# Reshaping a helical minibinder against a LuxR family regulator

The target is a LuxR family transcriptional regulator from Pseudomonadota. Its site combines hydrophobic helical surfaces with loops that expose their backbone, bordered by charged side chains.

Target sequence: MSMDTGLGPTLIVEDDLPTLRRIGALLCTLDVPPEWHTAGSIAQAREVCCARPELRTVLIDIGLPDGNGIALIAWLHEHRPDITCVVISAWRDEVQVLAALRAGASGYLLKERDDEELRVALQSMARGGAPIDPFVARGILALIARFDDTPTTPAQPSDQTARGRISPREAEILQWVARGYSNREIADETGLSRLTIESYTKAIYRKLAVRSRTAAVFEARVRGLLS

The starting minibinder, 88 residues long: SSSEALEEIERSLFRILRRSARSGSREFHFLLRVLIALIVLLRRSRDREERRQVIRQAKRLLERLARLSPGDGFPAEDFYRAFTRSDD

Predicted structure:
Amino acid sequence: MSMDTGLGPTLIVEDDLPTLRRIGALLCTLDVPPEWHTAGSIAQAREVCCARPELRTVLIDIGLPDGNGIALIAWLHEHRPDITCVVISAWRDEVQVLAALRAGASGYLLKERDDEELRVALQSMARGGAPIDPFVARGILALIARFDDTPTTPAQPSDQTARGRISPREAEILQWVARGYSNREIADETGLSRLTIESYTKAIYRKLAVRSRTAAVFEARVRGLLS
Amino acid sequence: SSSEALEEIERSLFRILRRSARSGSREFHFLLRVLIALIVLLRRSRDREERRQVIRQAKRLLERLARLSPGDGFPAEDFYRAFTRSDD
């Protein structure tokens, strides 16, 4: 089933006009150029998606004026799972990349690539390929490799319900950790002492069998403990 | 195995992701997206150690995906066999 219908009707979500113009021009160079629309914010993008059931592809920037584009990806995954979501961003932080994939992004491209490289990625996507930048993929590998260095000892519990071991309060703290908040910042947000937050994070790390914050975030996302 | 074989694996995995969009757990979809990212990297990598690391992690993900499959069996053995050839 090798369809060459292109990307289908496409929405570009980006507030920077030069970038919008650049991406639009790239879409016009595809073998099957799509009909395309624009939105400058998360709120506008949601309106367009609701008004246009024919949309099949959304190209999303992470940094938007009304929030993080990952929130839009999550909303689309829930309300329009038929839409293929691809990030095109200047951001390549490993935690943010995994958050986008967990939220439902099918691809992650970097704005820093030249026009021909982006065109090739979009054209490959139009033919059924996955539009993931190799540098982004390398970051994912590096994060996963840290789990590989965590020993799977015979003493590890064979518990298949890791979610049931993380308490609702621990899951709440874990959300803040995953969003990049320090223990002090979490204490401020929750009204708890820093020592109490430290106790929670130590317990979370033990229960996830990890030794670093980065590993904890990855393991939590794999287990579905984060939104 | 050749670059063409890996490209077909990538397309097959992405097709499975789209077919399972309204079924399958969040964990299945997330791990499948991670596996697809690793295949993309494998197609581009010339570093022997990086390729070995990618293949090891991909095999582990395949085992998890097979257990999480939302319906008809996920064809893990076909992909596993292809990765063994790619290690060469």

Every structure here is computed, and every outcome is inferred from those models rather than measured. Each variant is built on the running best and compared with it, beginning with the starting design. Target residues are marked as such; all others belong to the binder.

## What do A37V, G73R and E77R do?

The variant ranks about the same, so the starting design stays. On helix 2, A37 touches target I132, and the larger valine also reaches target A137 and I140, without evident benefit. Neither loop position 73 nor position 77 on helix 4 steadily engages the target, before or after.

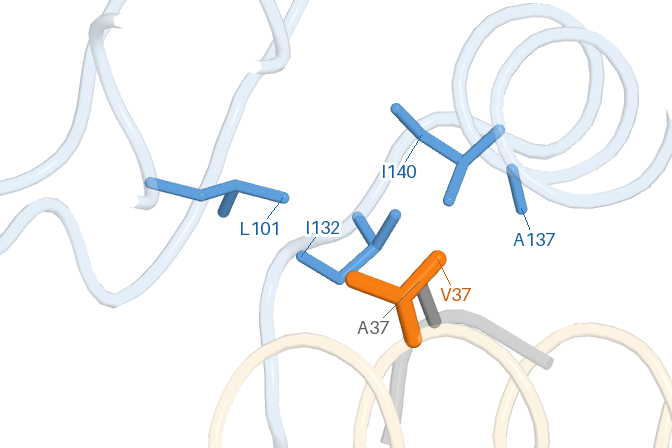
A37V beside target L101, I132, A137 and I140, with the old side chain gray, the new one orange and target residues blue. Dashes in these pictures mark polar contacts in a single prediction; the text goes by what most predictions agree on, which may be fewer bonds.

## How do R11W, F14L and F30M fare?

They are predicted to diminish binding and are dropped. On helix 1, tryptophan gives up R11's hydrogen bond to the target R127 backbone, while leucine loses F14's contact with target S106. On helix 2, methionine keeps F30's hold on target L98, L101 and R102 but trades target F218 and R221 for V222. Any of these losses could matter.

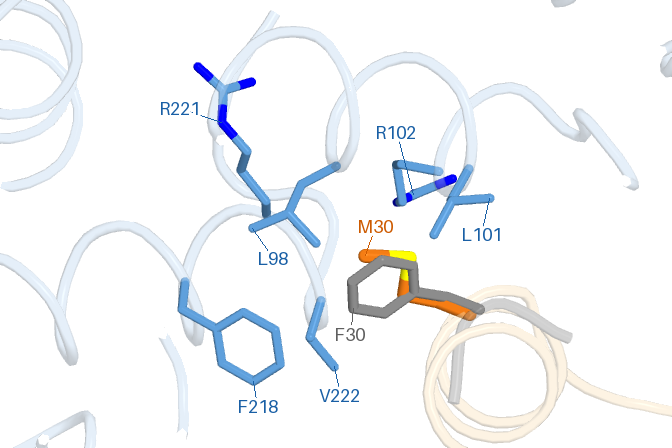
F30M among target L98, L101, R102, F218, R221 and V222.

## What comes of E10Y, V34T and L38M?

This variant ranks far lower and cannot be placed reliably on the target. Previously, E10 hydrogen-bonds to the target A130 backbone, while V34 and L38 lean against target I144. Polar threonine may suit that greasy surface poorly, but there are no trustworthy new contacts to check.

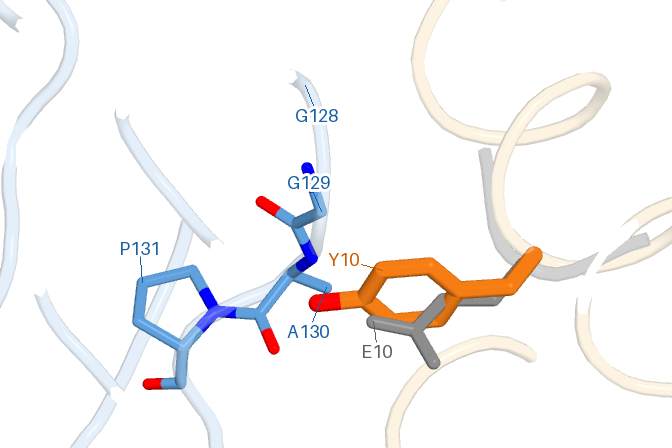
E10Y overlaid on the earlier design's pose, near target G128, G129, A130 and P131.

## What happens with R22Q, E77R and R81E?

The variant is predicted to bind better and becomes the running best. Loop residue 22 stays against target P81 but loses its salt bridge to target D82, while positions 77 and 81 make no steady contact. Elsewhere, R33 gains a hydrogen bond to the target L101 backbone. That may help, though the substituted residues' own contacts do not explain the gain.

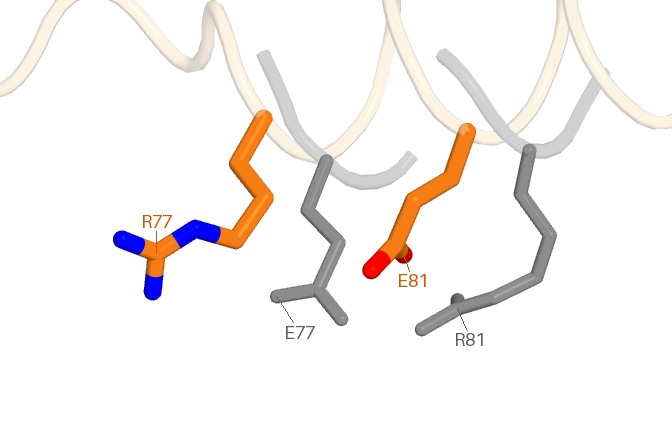
E77R and R81E, with no target residue near enough to draw.

## Where do V34Y, R56I and R64H lead?

The design ranks far lower. V34 only grazes target L98, L101, I140 and I144; tyrosine presses against them, the binder shifts, and R33 loses its bond to target L101. Positions 56 and 64 on helix 3 have no steady partners in either model, so crowding by the ring is a plausible cause.

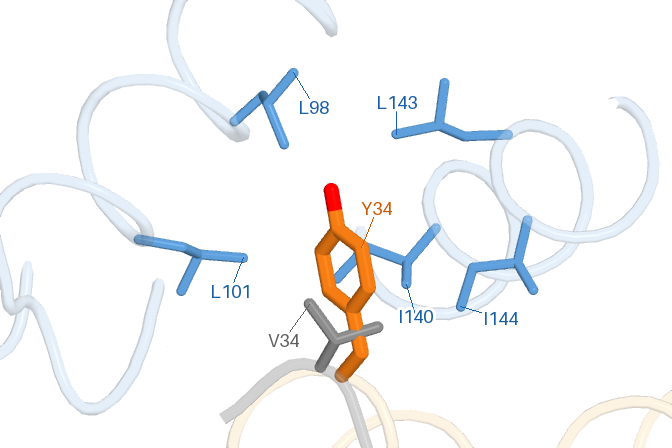
V34Y among target L98, L101, I140, L143 and I144.

## What is the effect of E10I, R60K and R64K?

Together they are predicted to be damaging. Isoleucine exchanges E10's hydrogen bond for nonpolar contact with target G129 and A130. K60 retains the salt bridge to target D148 but lacks arginine's packing there, and K64 merely brushes the target. R33 again loses its bond to target L101, leaving several possible causes.

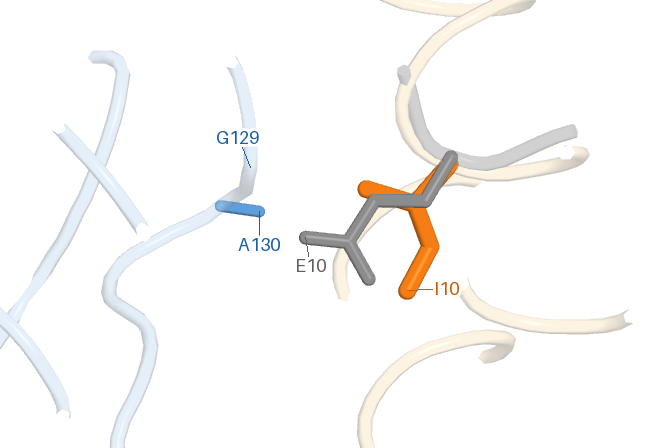
E10I next to target G129 and A130.

## How do E27L, R33Q and E50Q compare?

The variant is predicted to bind far worse. The shorter Q33 still touches target L101 but loses arginine's hydrogen bonds to the target backbone at L101 and A105. Neutral Q50 cannot keep the salt bridge to target R138, and L27 only skims target R221. The lost polar anchors probably account for the drop.

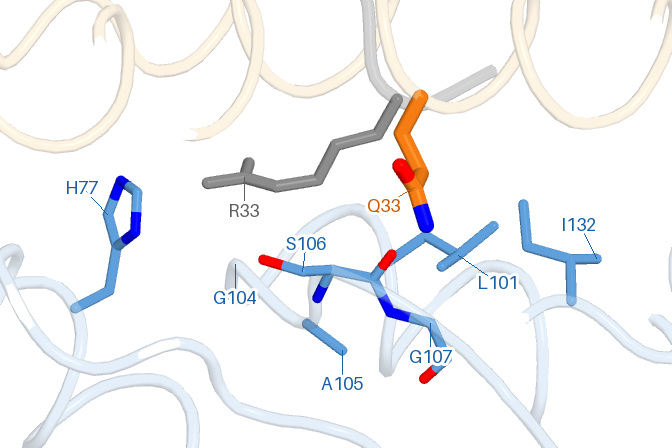
R33Q near target L101, G104, A105 and S106.

## What follows from F14D, R26K and V40A?

Predicted binding falls sharply. F14 lies across target S106 and the target loop from G129 to P131, whereas aspartate finds no lasting partner, and nearby E10 lets go too. Alanine loses V40's contact with target I132, while K26 settles against target H77. Removing hydrophobic cover is the likely cost.

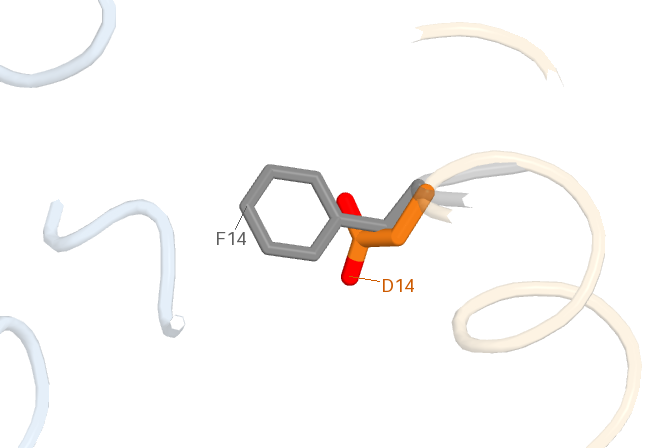
F14D with the old binder overlaid on the new pose and no target residue near enough to draw.

## What do E10I, F14M and G73R change?

They are predicted to boost binding, and this variant becomes the running best. I10 and M14 both rest on target G129 and A130, giving up E10's hydrogen bond and F14's reach to target S106 and P131. R73 makes no steady contact. Flexible methionine may fit well beside isoleucine, which earlier appears in a lower-ranked variant, but no substitution earns the credit alone.

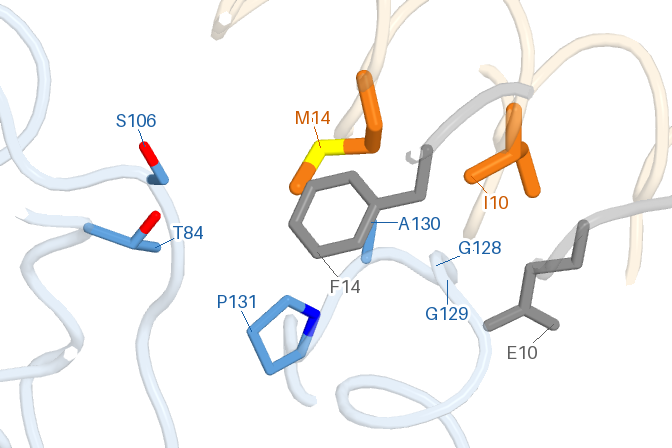
F14M and E10I beside target S106, G129, A130 and P131.

## How do H29Q, A37V and T84A play out?

They are predicted to be tolerated, ranking about level, and are not carried forward. Q29 turns a glancing contact with target H77 into a hydrogen bond, V37 reaches more hydrophobic surface, and A84 still touches target T214. Meanwhile, R33 swaps a backbone partner and Q22 leaves target P81, so gains and losses may cancel.

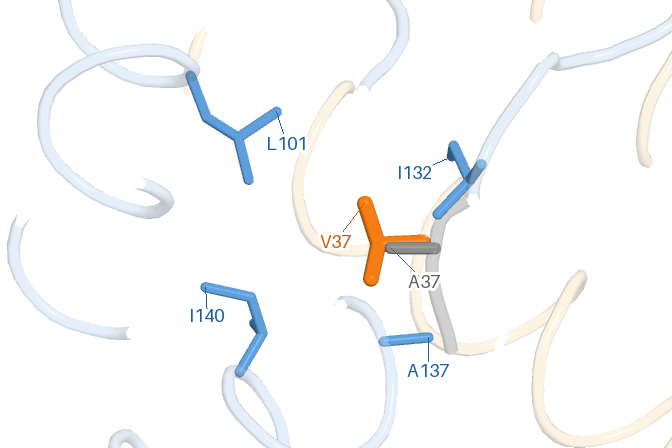
A37V among target L101, I132, A137 and I140.

## What about A37V with R43K and Q53A?

This combination ranks lower. Valine makes the same added contacts, position 43 stays off the interface, and A53 still touches target L141. Since A37V appears in level variants too, its companions or indirect changes may be responsible: R33 loses its bond to target L101, and R26 approaches the similarly positive target R102.

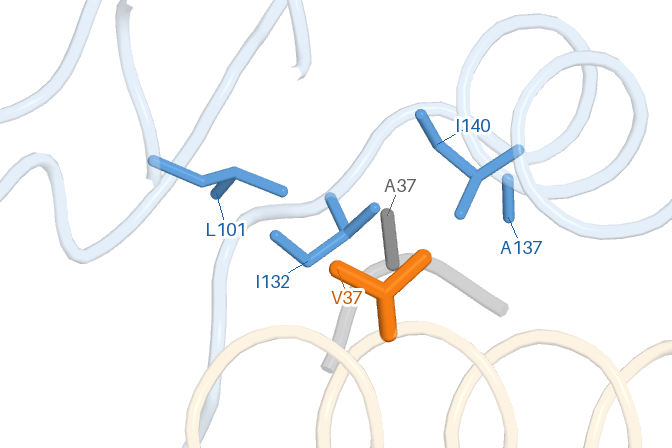
A37V facing target L101, I132, A137 and I140.

## How do R11E, Q53A and R60K fare?

The variant is predicted to bind worse. Reversing the charge at position 11 trades a hydrogen bond to the target R127 backbone for one to target S2. A53 stays on target L141. K60 keeps the salt bridge to target D148 but loses the bond to its backbone, suggesting that charge is only part of arginine's job.

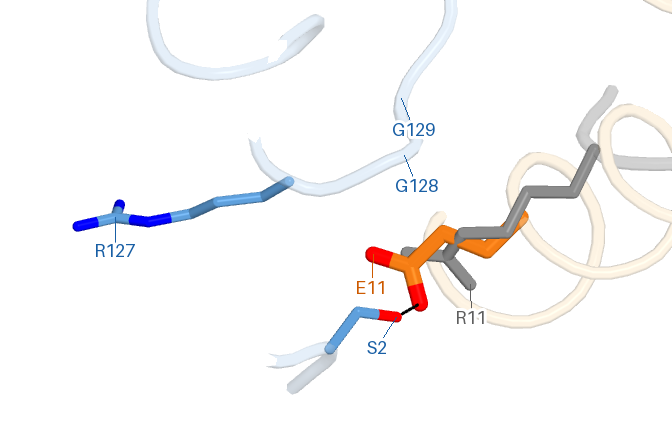
R11E near target S2, R127, G128 and G129.

## What does R11E do alongside D72A and T84A?

The result ranks lower. E11 makes the same trade, A84 this time loses target T214, and loop position 72 remains unengaged. Both variants carrying R11E fall behind, which hints that the bond to target R127 matters, although both also lose R33's bond to target L101.

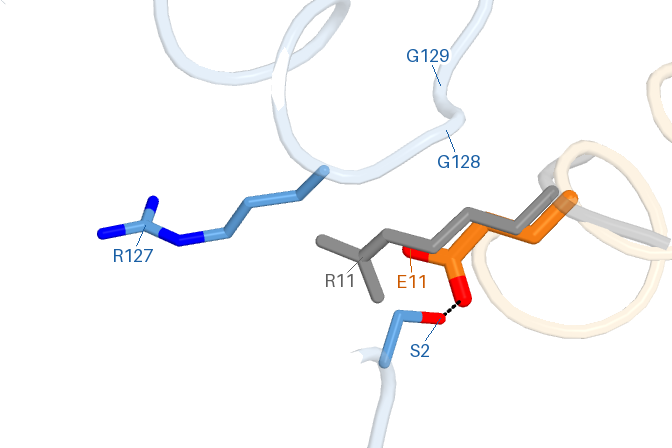
R11E near target S2, R127, G128 and G129, with the old binder overlaid on the new pose.

## What happens with L17G, R33G and L41Q?

The variant ranks far lower, and its placement on the target is uncertain. The substitutions remove R33's hydrogen-bonding side chain and L17's light touch on target S106, and put a polar group where L41 meets target A137, R138 and L141. Glycines may also loosen helices 1 and 2.

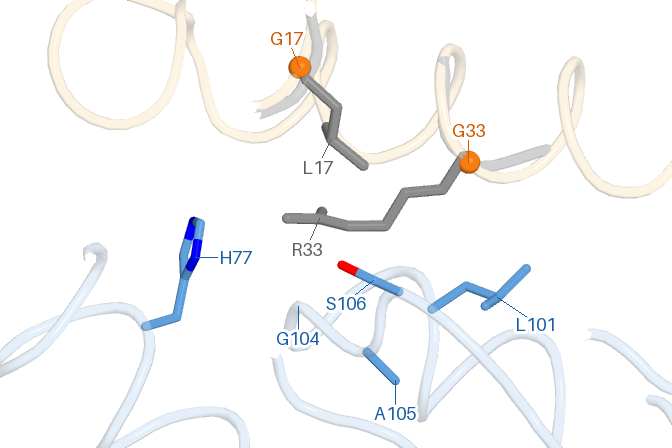
R33G and L17G overlaid on the earlier design's pose, near target H77, L101, G104, A105 and S106.

## Where do I39L, Q53E and R60K lead?

They are predicted to diminish binding. Position 39 stays out of contact. E53 adds contact with target A145 but brings negative charge near target D148, where K60 retains only arginine's salt bridge. Repulsion and a looser grip may both contribute, as may E63's lost salt bridge to target R221.

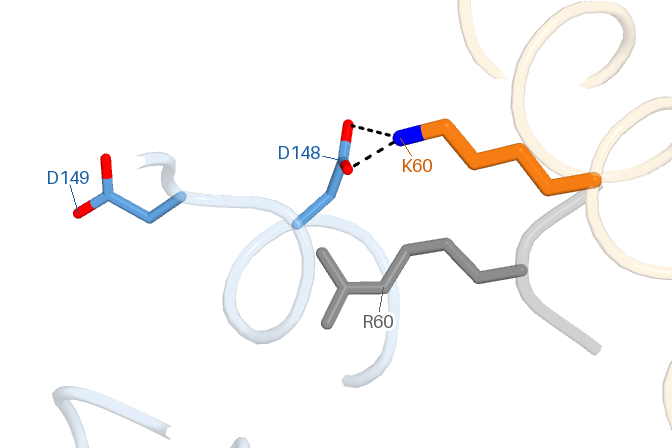
R60K beside target D148 and D149.

## What comes of M14F, R33K and Q57Y?

The set is predicted to be severely damaging. F14 lies on target S106 and P131 instead of G129 and A130, and neighboring I10 and R11 lose contacts. Yet K33 preserves arginine's backbone hydrogen bonds, and Y57 keeps the bond to target D148 while covering more surface. Helix 1 may be unsettled, but the contacts do not fully explain so large a drop.

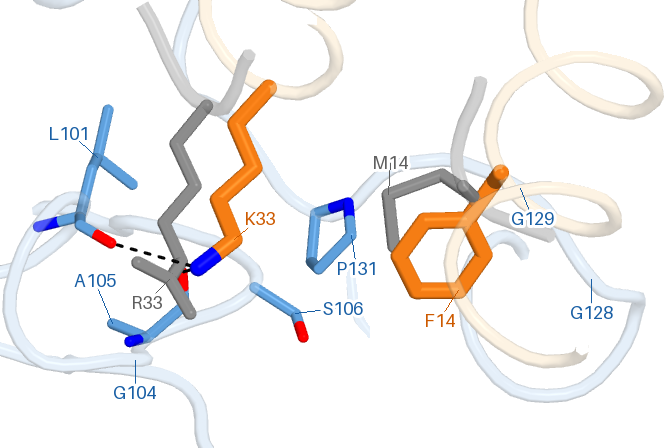
R33K and M14F near target L101, A105, S106, G129 and P131.

## How do I10Q, R60N and E63D compare?

This variant ranks far lower. Q10 keeps target A130 but loses target G129. On helix 3, neutral N60 scarcely reaches target D148, and D63 loses glutamate's contacts with target F218 and R221. Both shorter side chains forfeit salt bridges, suggesting that reach matters here.

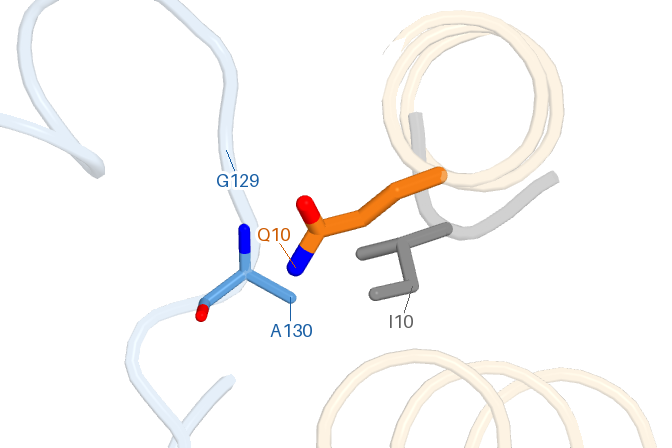
I10Q next to target G129 and A130.

## The design with E10I, F14M, R22Q, G73R, E77R and R81E

The overall best carries R22Q, E77R and R81E, followed by E10I, F14M and G73R. It ranks higher than the start, and its interface is predicted with confidence. In this model, R77, initially without a steady partner, lies against target A215 and F218 and forms a salt bridge with target E219.

Final sequence: SSSEALEEIIRSLMRILRRSAQSGSREFHFLLRVLIALIVLLRRSRDREERRQVIRQAKRLLERLARLSPGDRFPARDFYEAFTRSDD

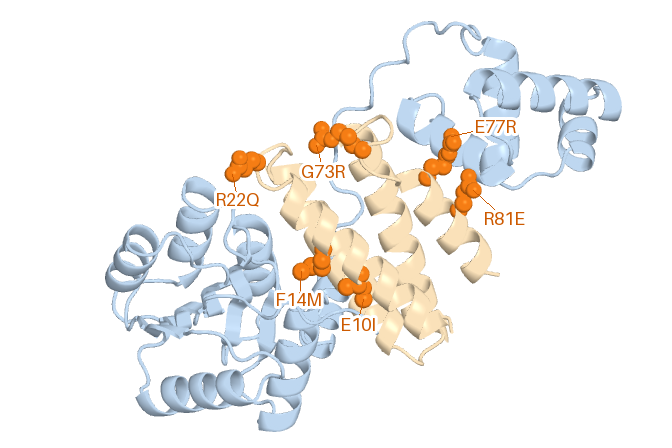
The final complex, with the target pale blue, the binder pale orange and side chains that differ from the start as orange spheres.

## What this target wants from a binder

Because substitutions arrive in groups, preferences at single positions remain inferences. The predictions favor a hydrophobic face on helix 2, with F30 on target L98 and L101, and L38 and L41 around target L141. Position 34 appears to suit a compact nonpolar residue, while 37 accepts alanine or valine. On helix 1, the favored pairing is I10 with M14 over target G129 and A130.

Around that core, the models favor long charged side chains: R11 and R33 for target backbone, E50 for target R138, R60 for target D148 and E63 for target R221. They disfavor shortening these anchors, and every variant with lysine at 60 ranks lower. They also argue against tyrosine at 34, acidic residues at 11, 14 or 53, glycine within the contacting helices, and polar replacements on the hydrophobic face.